# Swap by swap: a nanobody against a RelE/ParE family toxin

The target is a RelE/ParE family toxin from a type II toxin-antitoxin system of the Terrabacteria group.

Target sequence: MSKYSVRTTAYFRKSLKKLSPDVQKTIAKFIKKHLIDVDFPDTPGKKLVGNLSGYVRFRIGSYRLITVINDDQLIITTVYVGKRSDVYNVNMKKIR

Starting nanobody: DVQLVESGGGLVQAGGSLRLSCAASGFTFDDYAMYWGRQAPGKGREWVSGIWFIAVVTYYASSVKGRFTISRDNAKNTLYLQMNNLKPEDTALYYCATDKGNWFRRSADFAYWGQGTQVTVSS

This is the structural model for those sequences.
Amino acid sequence: MSKYSVRTTAYFRKSLKKLSPDVQKTIAKFIKKHLIDVDFPDTPGKKLVGNLSGYVRFRIGSYRLITVINDDQLIITTVYVGKRSDVYNVNMKKIR
Amino acid sequence: DVQLVESGGGLVQAGGSLRLSCAASGFTFDDYAMYWGRQAPGKGREWVSGIWFIAVVTYYASSVKGRFTISRDNAKNTLYLQMNNLKPEDTALYYCATDKGNWFRRSADFAYWGQGTQVTVSS
């Protein structure tokens, strides 16, 4: 069981619901296996830069999961999920 | 207003079963993780089980895993807990809960919860 709590944003939940049910299940299984069912996240993700500084991106096949990881509070917040091509169009104002 | 109303508690002999229900209103039920917690007399609150808004993802405390099953019916805005092979140590006030934005919590420190339904397991 992970030492981190996992939270979501409204933007993440909307972005997940746009995906097919099979993809939603794939994303949920990834989060459970790699972020929840471990003591610490067992895949490092990619720290993002520029206007996306402070975010960590995880690869799930052709999909990307955007998170914020707060190591002080031990909280991982899922903020967006979508196809790799859609990540470039993420509206950061909606991630709140 | 968020409102959570539990039902289905009662007195049952050890080894028996009960099914708890939680009717939810005042929020978009299918957007949030839902939880069951319990509080035994003279003890603090303990989380029991959680279910993500995608119902395939469920979580259980080690003390109840394999005996309890959480489920949800998003069309009826209702959360369930099937409790099998009940033990006297399962005796507690059982409450459903939610915490907007959280879909996995490590504690029973929820933002919203109901008044609870009493489960009493006799030996």
């Amino acid at each position: 069981m992970s030492k981190y709590s996992v939270r979501t944003t409204a933007y993440f939940r909307k972005s997940l619901k746009k995906l097919s049910p099979d993809v939603q299940k794939t994303i949920a299984k990834f989060i459970k296996k790699h972020l929840i069912d471990v003591d610490f996240p067992d895949t490092p993700g990619k720290k993002l830069v520029g206007n996306l500084s402070g975010y960590v991106r995880f690869r799930i096949g052709s999909y990307r999961l955007i998170t914020v990881i707060n190591d002080d509070q031990l909280i991982i917040t899922t903020v967006y999920v979508g196809k790799r091509s859609d990540v470039y169009n993420v509206n950061m104002k909606k991630i709140r | 207003d968020v409102q959570l109303v539990e039902s289905g508690g009662g007195l049952v002999q050890a080894g028996g079963s009960l099914r708890l229900s939680c009717a939810a209103s005042g929020f978009t039920f299918d957007d949030y993780a839902m939880y069951w917690g319990r509080q035994a007399p003279g003890k603090g609150r303990e989380w029991v089980s959680g279910i993500w808004f995608i119902a395939v993802v469920t979580y259980y405390a080690s003390s109840v895993k394999g005996r309890f099953t959480i489920s949800r019916d998003n069309a009826k805005n209702t959360l369930y807990l099937q409790m099998n092979n009940l033990k006297p140590e399962d005796t507690a006030l059982y409450y459903c809960a939610t915490d907007k934005g959280n879909w996995f919590r490590r504690s029973a420190d929820f933002a919203y919860w109901g008044q609870g339904t009493q489960v009493t397991v006799s030996s």

Residues are numbered sequentially along each chain, without an antibody numbering scheme. All structures and binding outcomes here are computed predictions, not measurements.

The site combines a helical surface, including target R13, L16, A28, K32 and I36, with a strand around target V6. The nanobody's CDR2 loop lies against the helices, while CDR3 reaches the strand. Each candidate is compared with the reference, the best design so far, beginning with the starting nanobody. Swaps always refer to binder residues.

## I54V

In CDR2, binder I54 rests against target L16, Q24 and A28. Is binding lost with I54V? No, it's predicted to be preserved, and the reference stays.

The smaller valine touches target K25 and A28, while binder F104 loses its backbone hydrogen bond to target V6. The position seems to tolerate a shorter hydrophobic side chain.

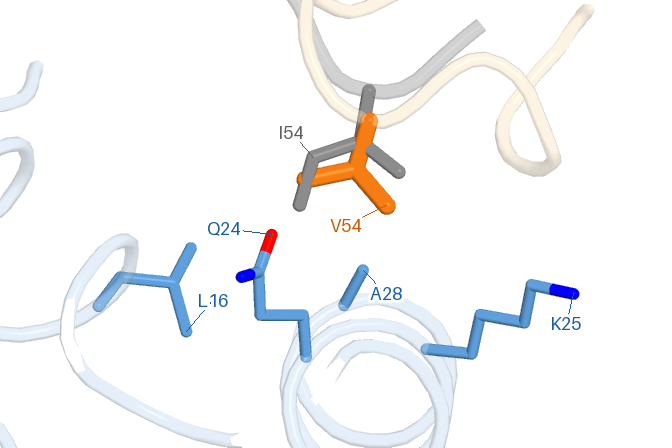
I54V beside target L16, Q24, K25 and A28, with the old side chain gray, the new one orange and target residues blue. The close-ups each come from a single predicted structure, whose polar contacts are dashed; a bond that most other predictions lack is treated as absent in the text.

## K100R + F104I

In CDR3, binder K100 has no steady partner, while F104 touches target I36 and bonds backbone to backbone with target V6. Is binding better after K100R + F104I, or not? Not better; the prediction is about unchanged, and neither swap is kept.

R100 also finds no partner. I104 retains the backbone bond and meets target V6, T8 and I31. Binder W47 and N102 gain contacts with target M1 and T8, respectively, but binder D30 loses its salt bridge to target K17. Gains and losses may cancel.

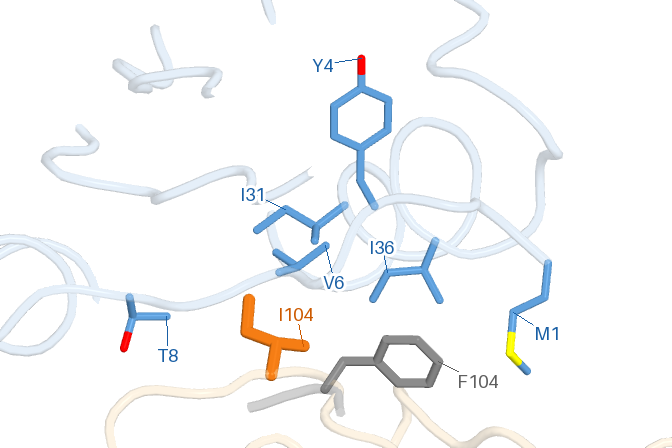
F104I among target M1, Y4, V6, T8, I31 and I36.

## D31G + Y59L

Binder D31, in CDR1, makes a backbone hydrogen bond to target R13 and a salt bridge with target K17. Binder Y59, in CDR2, leans on target I36. Any binding penalty from D31G + Y59L? None; it's a predicted bonus, and this candidate becomes the reference.

G31 has no lasting contact, and binder D30 also lets go of target K17. L59 stays against target I36, and neighboring binder T58 gains a backbone hydrogen bond to target K32. A better-seated CDR2 may outweigh the lost salt bridges, though this candidate cannot separate the swaps.

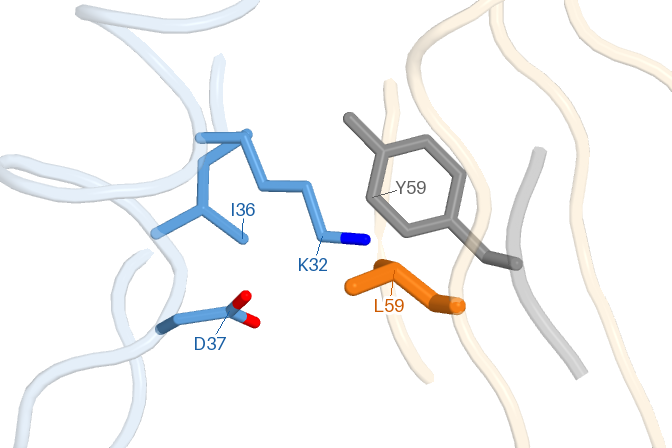
Y59L beside target K32, I36 and D37.

## F53E + R105Y

Binder F53, in CDR2, lies against target R13 and L16, and binder R105, in CDR3, against target S5. Is F53E + R105Y likely to strengthen binding? No, it's predicted to weaken it greatly, so the reference stands.

Neither new residue holds a contact, and the nanobody shifts. Binder W52 leaves target T8, and binder V56 leaves target K25 and K29. Either swap could be responsible.

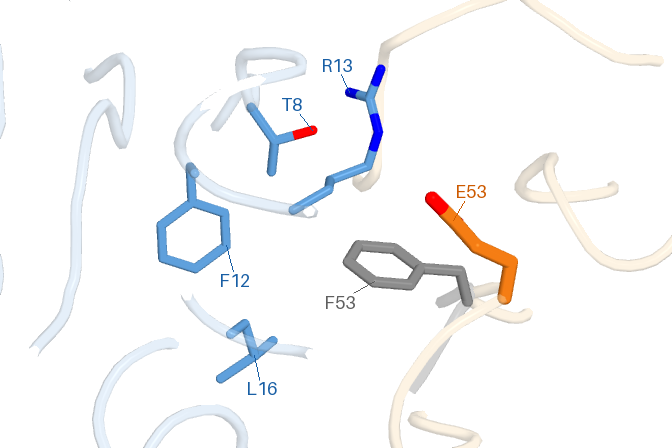
F53E with target T8, F12, R13 and L16.

## L59Y

Binder L59 touches target I36, and this swap restores the original tyrosine while keeping G31. Is binding lost with L59Y? Yes, predicted binding declines sharply. Leucine stays.

The tyrosine now meets target K32 instead. Binder T58 loses its bond to that lysine, and binder V56 loses touch with target K29. This isolates leucine's value, at least alongside G31: its smaller side chain probably lets the neighboring backbone settle against the helix.

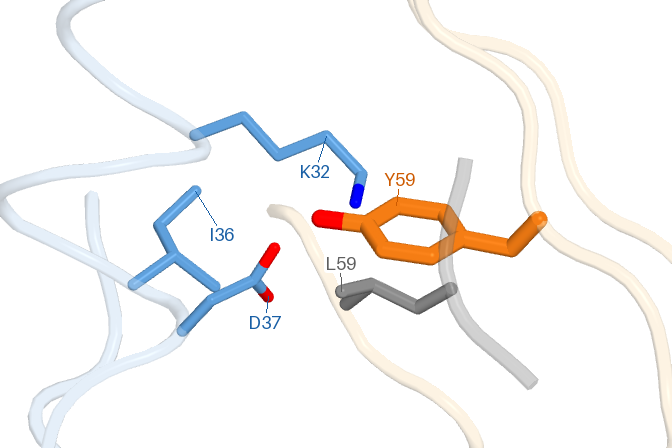
L59Y beside target K32, I36 and D37.

## F104L

Binder F104 links the two parts of the site, with its backbone on target V6 and its ring on target I36. Is binding better after F104L, or not? Not. It's modelled as far worse, and the swap is dropped.

Leucine makes no steady contact. Hydrogen bonds from binder T58 to target K32 and binder N102 to target T8 disappear, and binder W103 leaves target S5. New contacts with target K17 and F12 apparently cannot compensate. Since isoleucine was tolerated alongside K100R in the starting design, shape may matter beyond simple hydrophobicity.

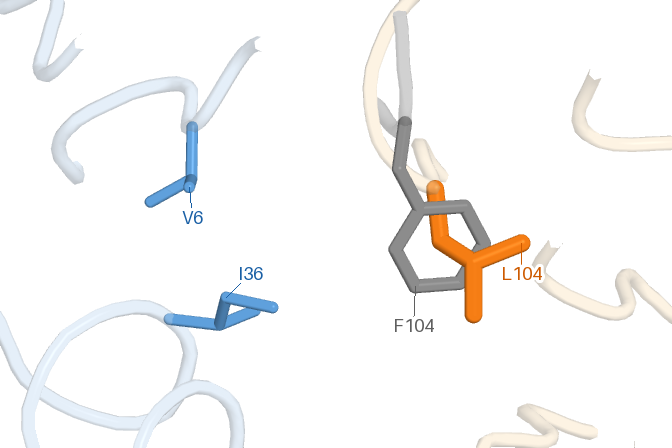
F104L with target V6 and I36.

## F53E

This time binder F53, which covers target R13 and L16, changes alone. Any binding penalty from F53E? Yes, a large predicted penalty, and the reference holds.

The nanobody can no longer be placed reliably on the target, so this swap is damaging even without R105Y. Glutamate could in principle pair with target R13, but a charge is probably a poor substitute for a ring lying against leucine.

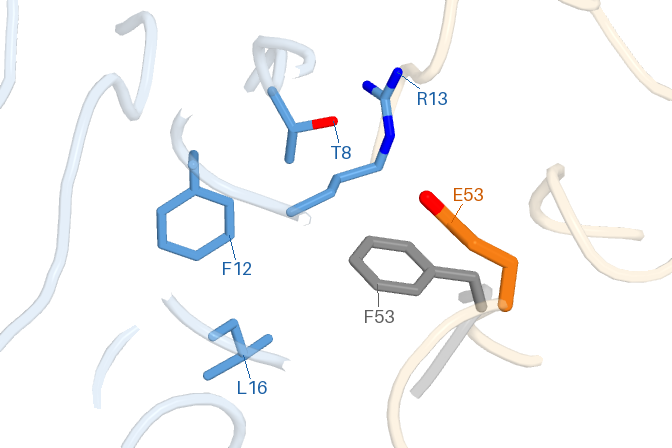
F53E near target T8, F12, R13 and L16.

## F53M

Methionine keeps binder position 53 hydrophobic where phenylalanine meets target R13 and L16. Is F53M likely to strengthen binding? No, it's expected to weaken it severely. Phenylalanine remains.

Methionine reaches target R13 but not L16, and binder T58 loses its bond to target K32. A flexible chain seems unable to replace the ring's broad, flat surface.

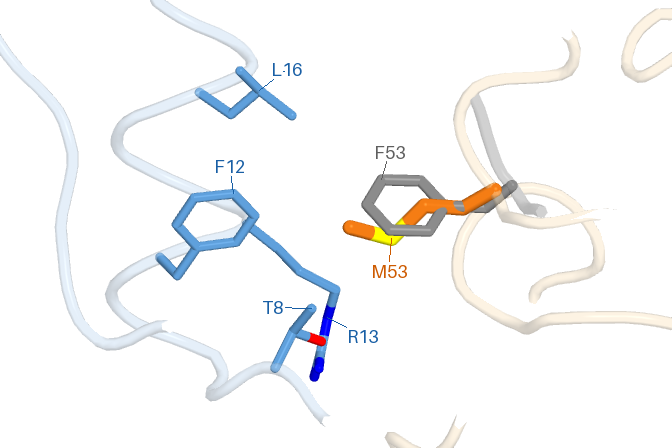
F53M near target T8, F12, R13 and L16.

## F53S + N102F

Binder F53 contacts target R13 and L16, while binder N102, in CDR3, touches target T8 and pairs with its backbone. Is binding lost with F53S + N102F? Yes, computed binding falls steeply, and both swaps are discarded.

No dependable arrangement of the complex emerges. Losing the ring at position 53 is a plausible cause, given the earlier swaps there, but the effect of N102F remains unknown.

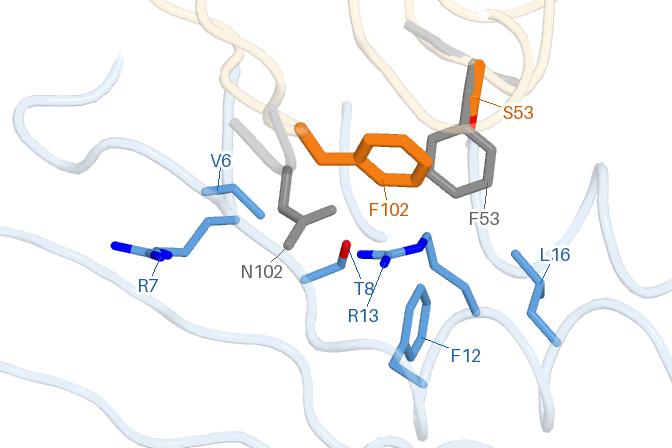
N102F and F53S with target V6, R7, T8, F12, R13 and L16.

## R106Q

In CDR3, binder R106 forms a salt bridge with target D37. Is binding better after R106Q, or not? Not better; it's predicted to be about the same, so arginine stays.

Glutamine gives up the bridge and rests against target M1. Either the charge pair contributes little, or the new contact makes up for it.

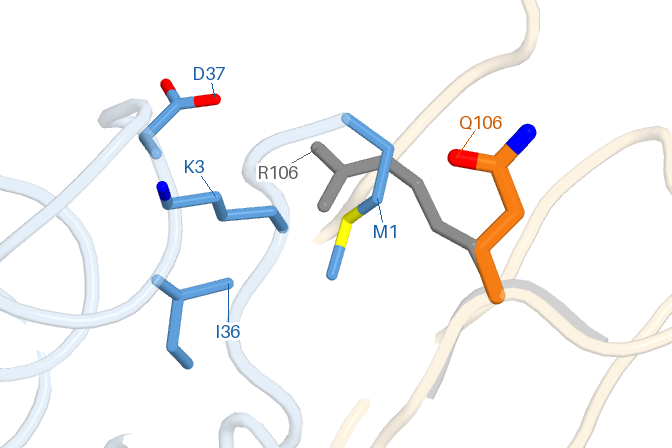
R106Q among target M1, K3, I36 and D37.

## R105T

Binder R105 lies along target S5 on the strand. Any binding penalty from R105T? Yes, a predicted penalty, and the swap is left behind.

Threonine forms a hydrogen bond to target S5, while binder T58 loses its bond to target K32. Arginine's long side chain may offer more here than a short polar one, even one that makes a hydrogen bond.

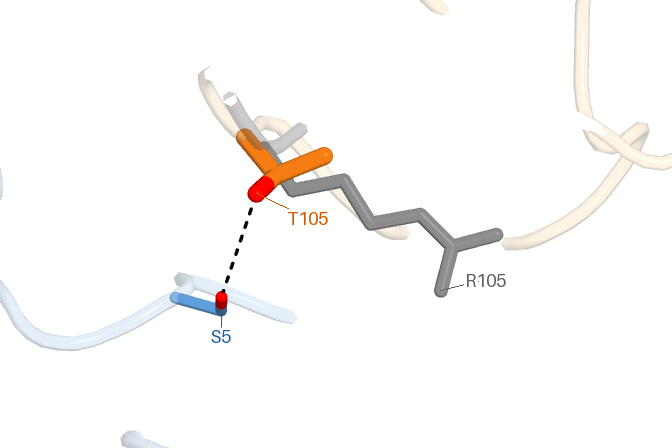
R105T beside target S5.

## F53Q + R106W

Binder F53 sits on target R13 and L16, and binder R106 pairs with target D37. Is F53Q + R106W likely to strengthen binding? No, the prediction is far weaker, and the reference is unchanged.

The nanobody's placement is too uncertain to read contacts from. A polar residue at position 53 is again a suspect, although the bulky tryptophan could contribute.

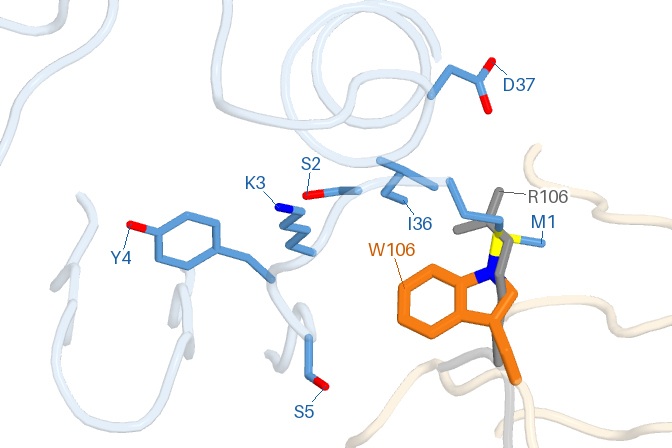
R106W with target M1 through S5, I36 and D37.

## V56M + F104S

Binder V56, in CDR2, nestles against target K25 and K29, while binder F104 engages target V6 and I36. Is binding lost with V56M + F104S? Yes, modelled binding drops heavily. Neither swap carries forward.

The prediction settles on no trustworthy complex. Serine removes most of the hydrophobic bulk at position 104, which could explain this, but methionine's share cannot be separated out.

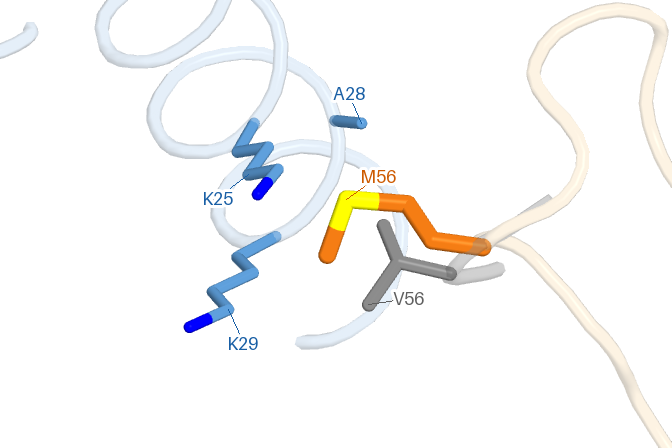
V56M beside target K25, A28 and K29.

## F104W

Tryptophan enlarges the ring of binder F104, which touches target I36 while its backbone bonds to target V6. Is binding better after F104W, or not? Not. It's predicted to be much worse, so F104 stays.

Tryptophan keeps those contacts, but binder T58 loses its bond to target K32. The larger ring may nudge CDR2, though the contacts do not fully explain so large a decline.

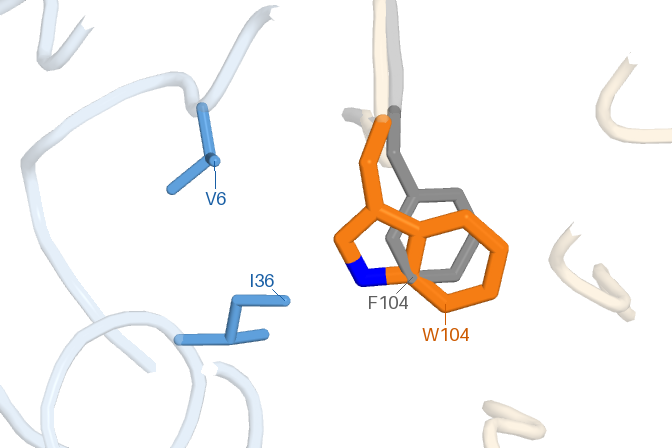
F104W with target V6 and I36.

## N102H

Binder N102 rests on target T8 and shares a backbone hydrogen bond with it. Any binding penalty from N102H? None; predicted binding improves, and this candidate becomes the reference.

Histidine preserves the backbone bond, and it both lies against and hydrogen-bonds to target R13. Binder W52 loses contact with target T8. Histidine's flat, polar ring probably suits the arginine, adding a link to the helix without giving up the strand pairing.

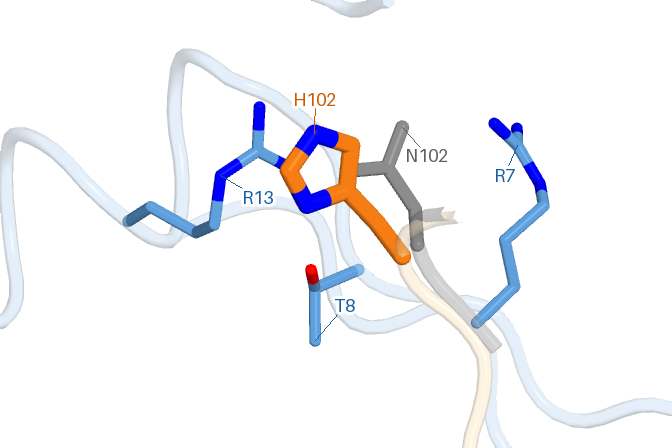
N102H among target R7, T8 and R13.

## R105T with H102 in place

In the new reference, binder R105 still touches target S5. Is R105T likely to strengthen binding now? No, it's again predicted to weaken it, and arginine is retained.

Threonine hydrogen-bonds to target S5 as before, this time with nothing lost elsewhere. The earlier loss of binder T58's bond is therefore unlikely to be the whole explanation. Arginine's length or charge may matter, but the contacts leave this open.

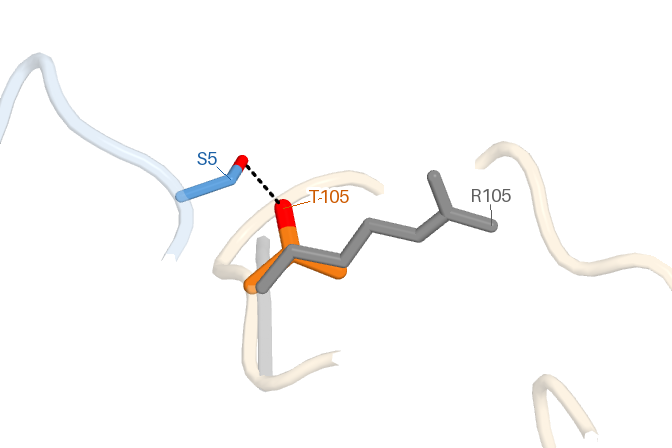
R105T next to target S5.

## R106G

Binder R106 bridges to target D37 and also sits near the like charge of target K3. Is binding lost with R106G? Yes, computed binding declines greatly, and the reference stands.

Glycine holds no contact. Binder T58 loses its bond to target K32, although binder W52 regains target T8. Because glutamine was tolerated in the previous reference, the likely problem is the missing side chain or a looser loop, more than the missing charge.

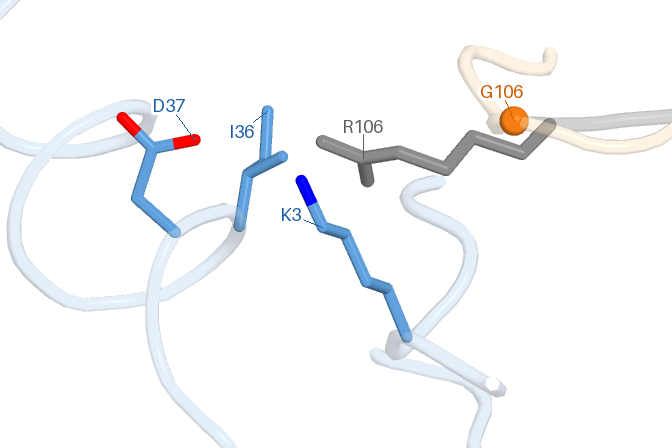
R106G with target K3, I36 and D37.

## F104Y

Tyrosine adds a hydroxyl to binder F104, the partner of target V6 and I36. Is binding better after F104Y, or not? Not. The prediction is far worse, and the swap is set aside.

Tyrosine keeps those partners and also reaches target M1 and S2. Binder W103 gains a backbone bond to target V6, but binder H102 trades its hydrogen bonds with target T8 and R13 for contact with target R7. Binder T58's bond to target K32 also goes. Accommodating the hydroxyl seems to rearrange CDR3 at the expense of more useful interactions.

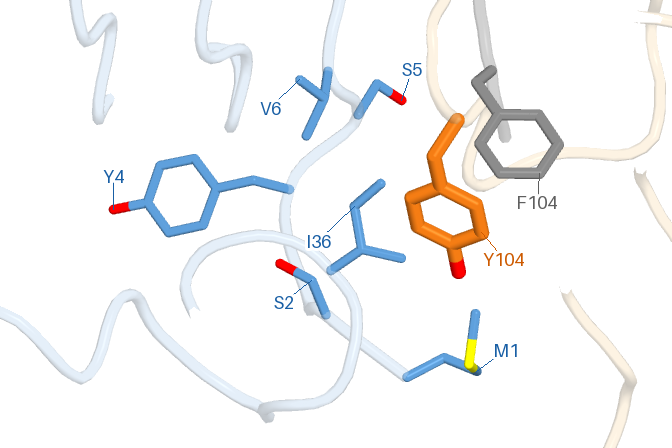
F104Y among target M1, S2, Y4, S5, V6 and I36.

## The final design and what the target wants

The best design carries D31G + Y59L + N102H. It is predicted to bind far better than the starting nanobody, with a confidently modelled interface.

Final sequence: DVQLVESGGGLVQAGGSLRLSCAASGFTFDGYAMYWGRQAPGKGREWVSGIWFIAVVTLYASSVKGRFTISRDNAKNTLYLQMNNLKPEDTALYYCATDKGHWFRRSADFAYWGQGTQVTVSS

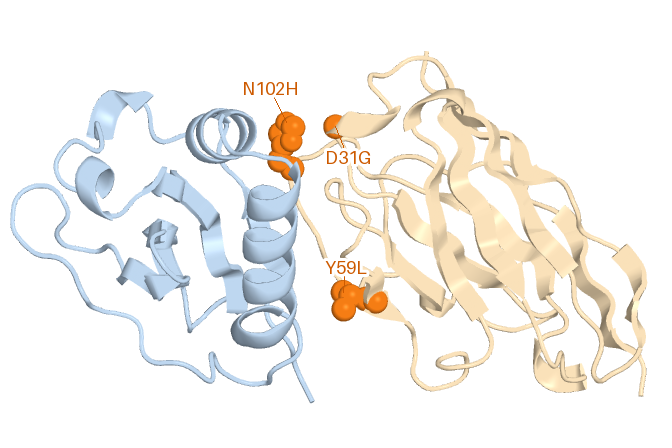
The final complex, with the target pale blue, the binder pale orange and the positions changed by D31G, Y59L and N102H as orange spheres.

On the helices, the predictions favor a hydrophobic CDR2. Binder F53 supplies a ring against target L16, with binder W52, I54, V56 and V57 covering the surface around target A28. Valine is tolerated at binder position 54. At binder position 59, leucine is favored over tyrosine beside target I36. The backbone bond from binder T58 to target K32 vanishes in many weaker candidates and looks worth preserving, whereas the CDR1 salt bridges to target K17 appear dispensable.

Along the strand, the predictions favor CDR3 backbone pairing with target V6 and T8. In the binder, that goes with histidine at 102 to reach target R13, phenylalanine at 104, arginine over threonine at 105, and a long polar side chain such as arginine or glutamine at 106.

They argue against polar or flexible replacements for binder F53, against leucine, tryptophan or tyrosine at 104, and against glycine at 106.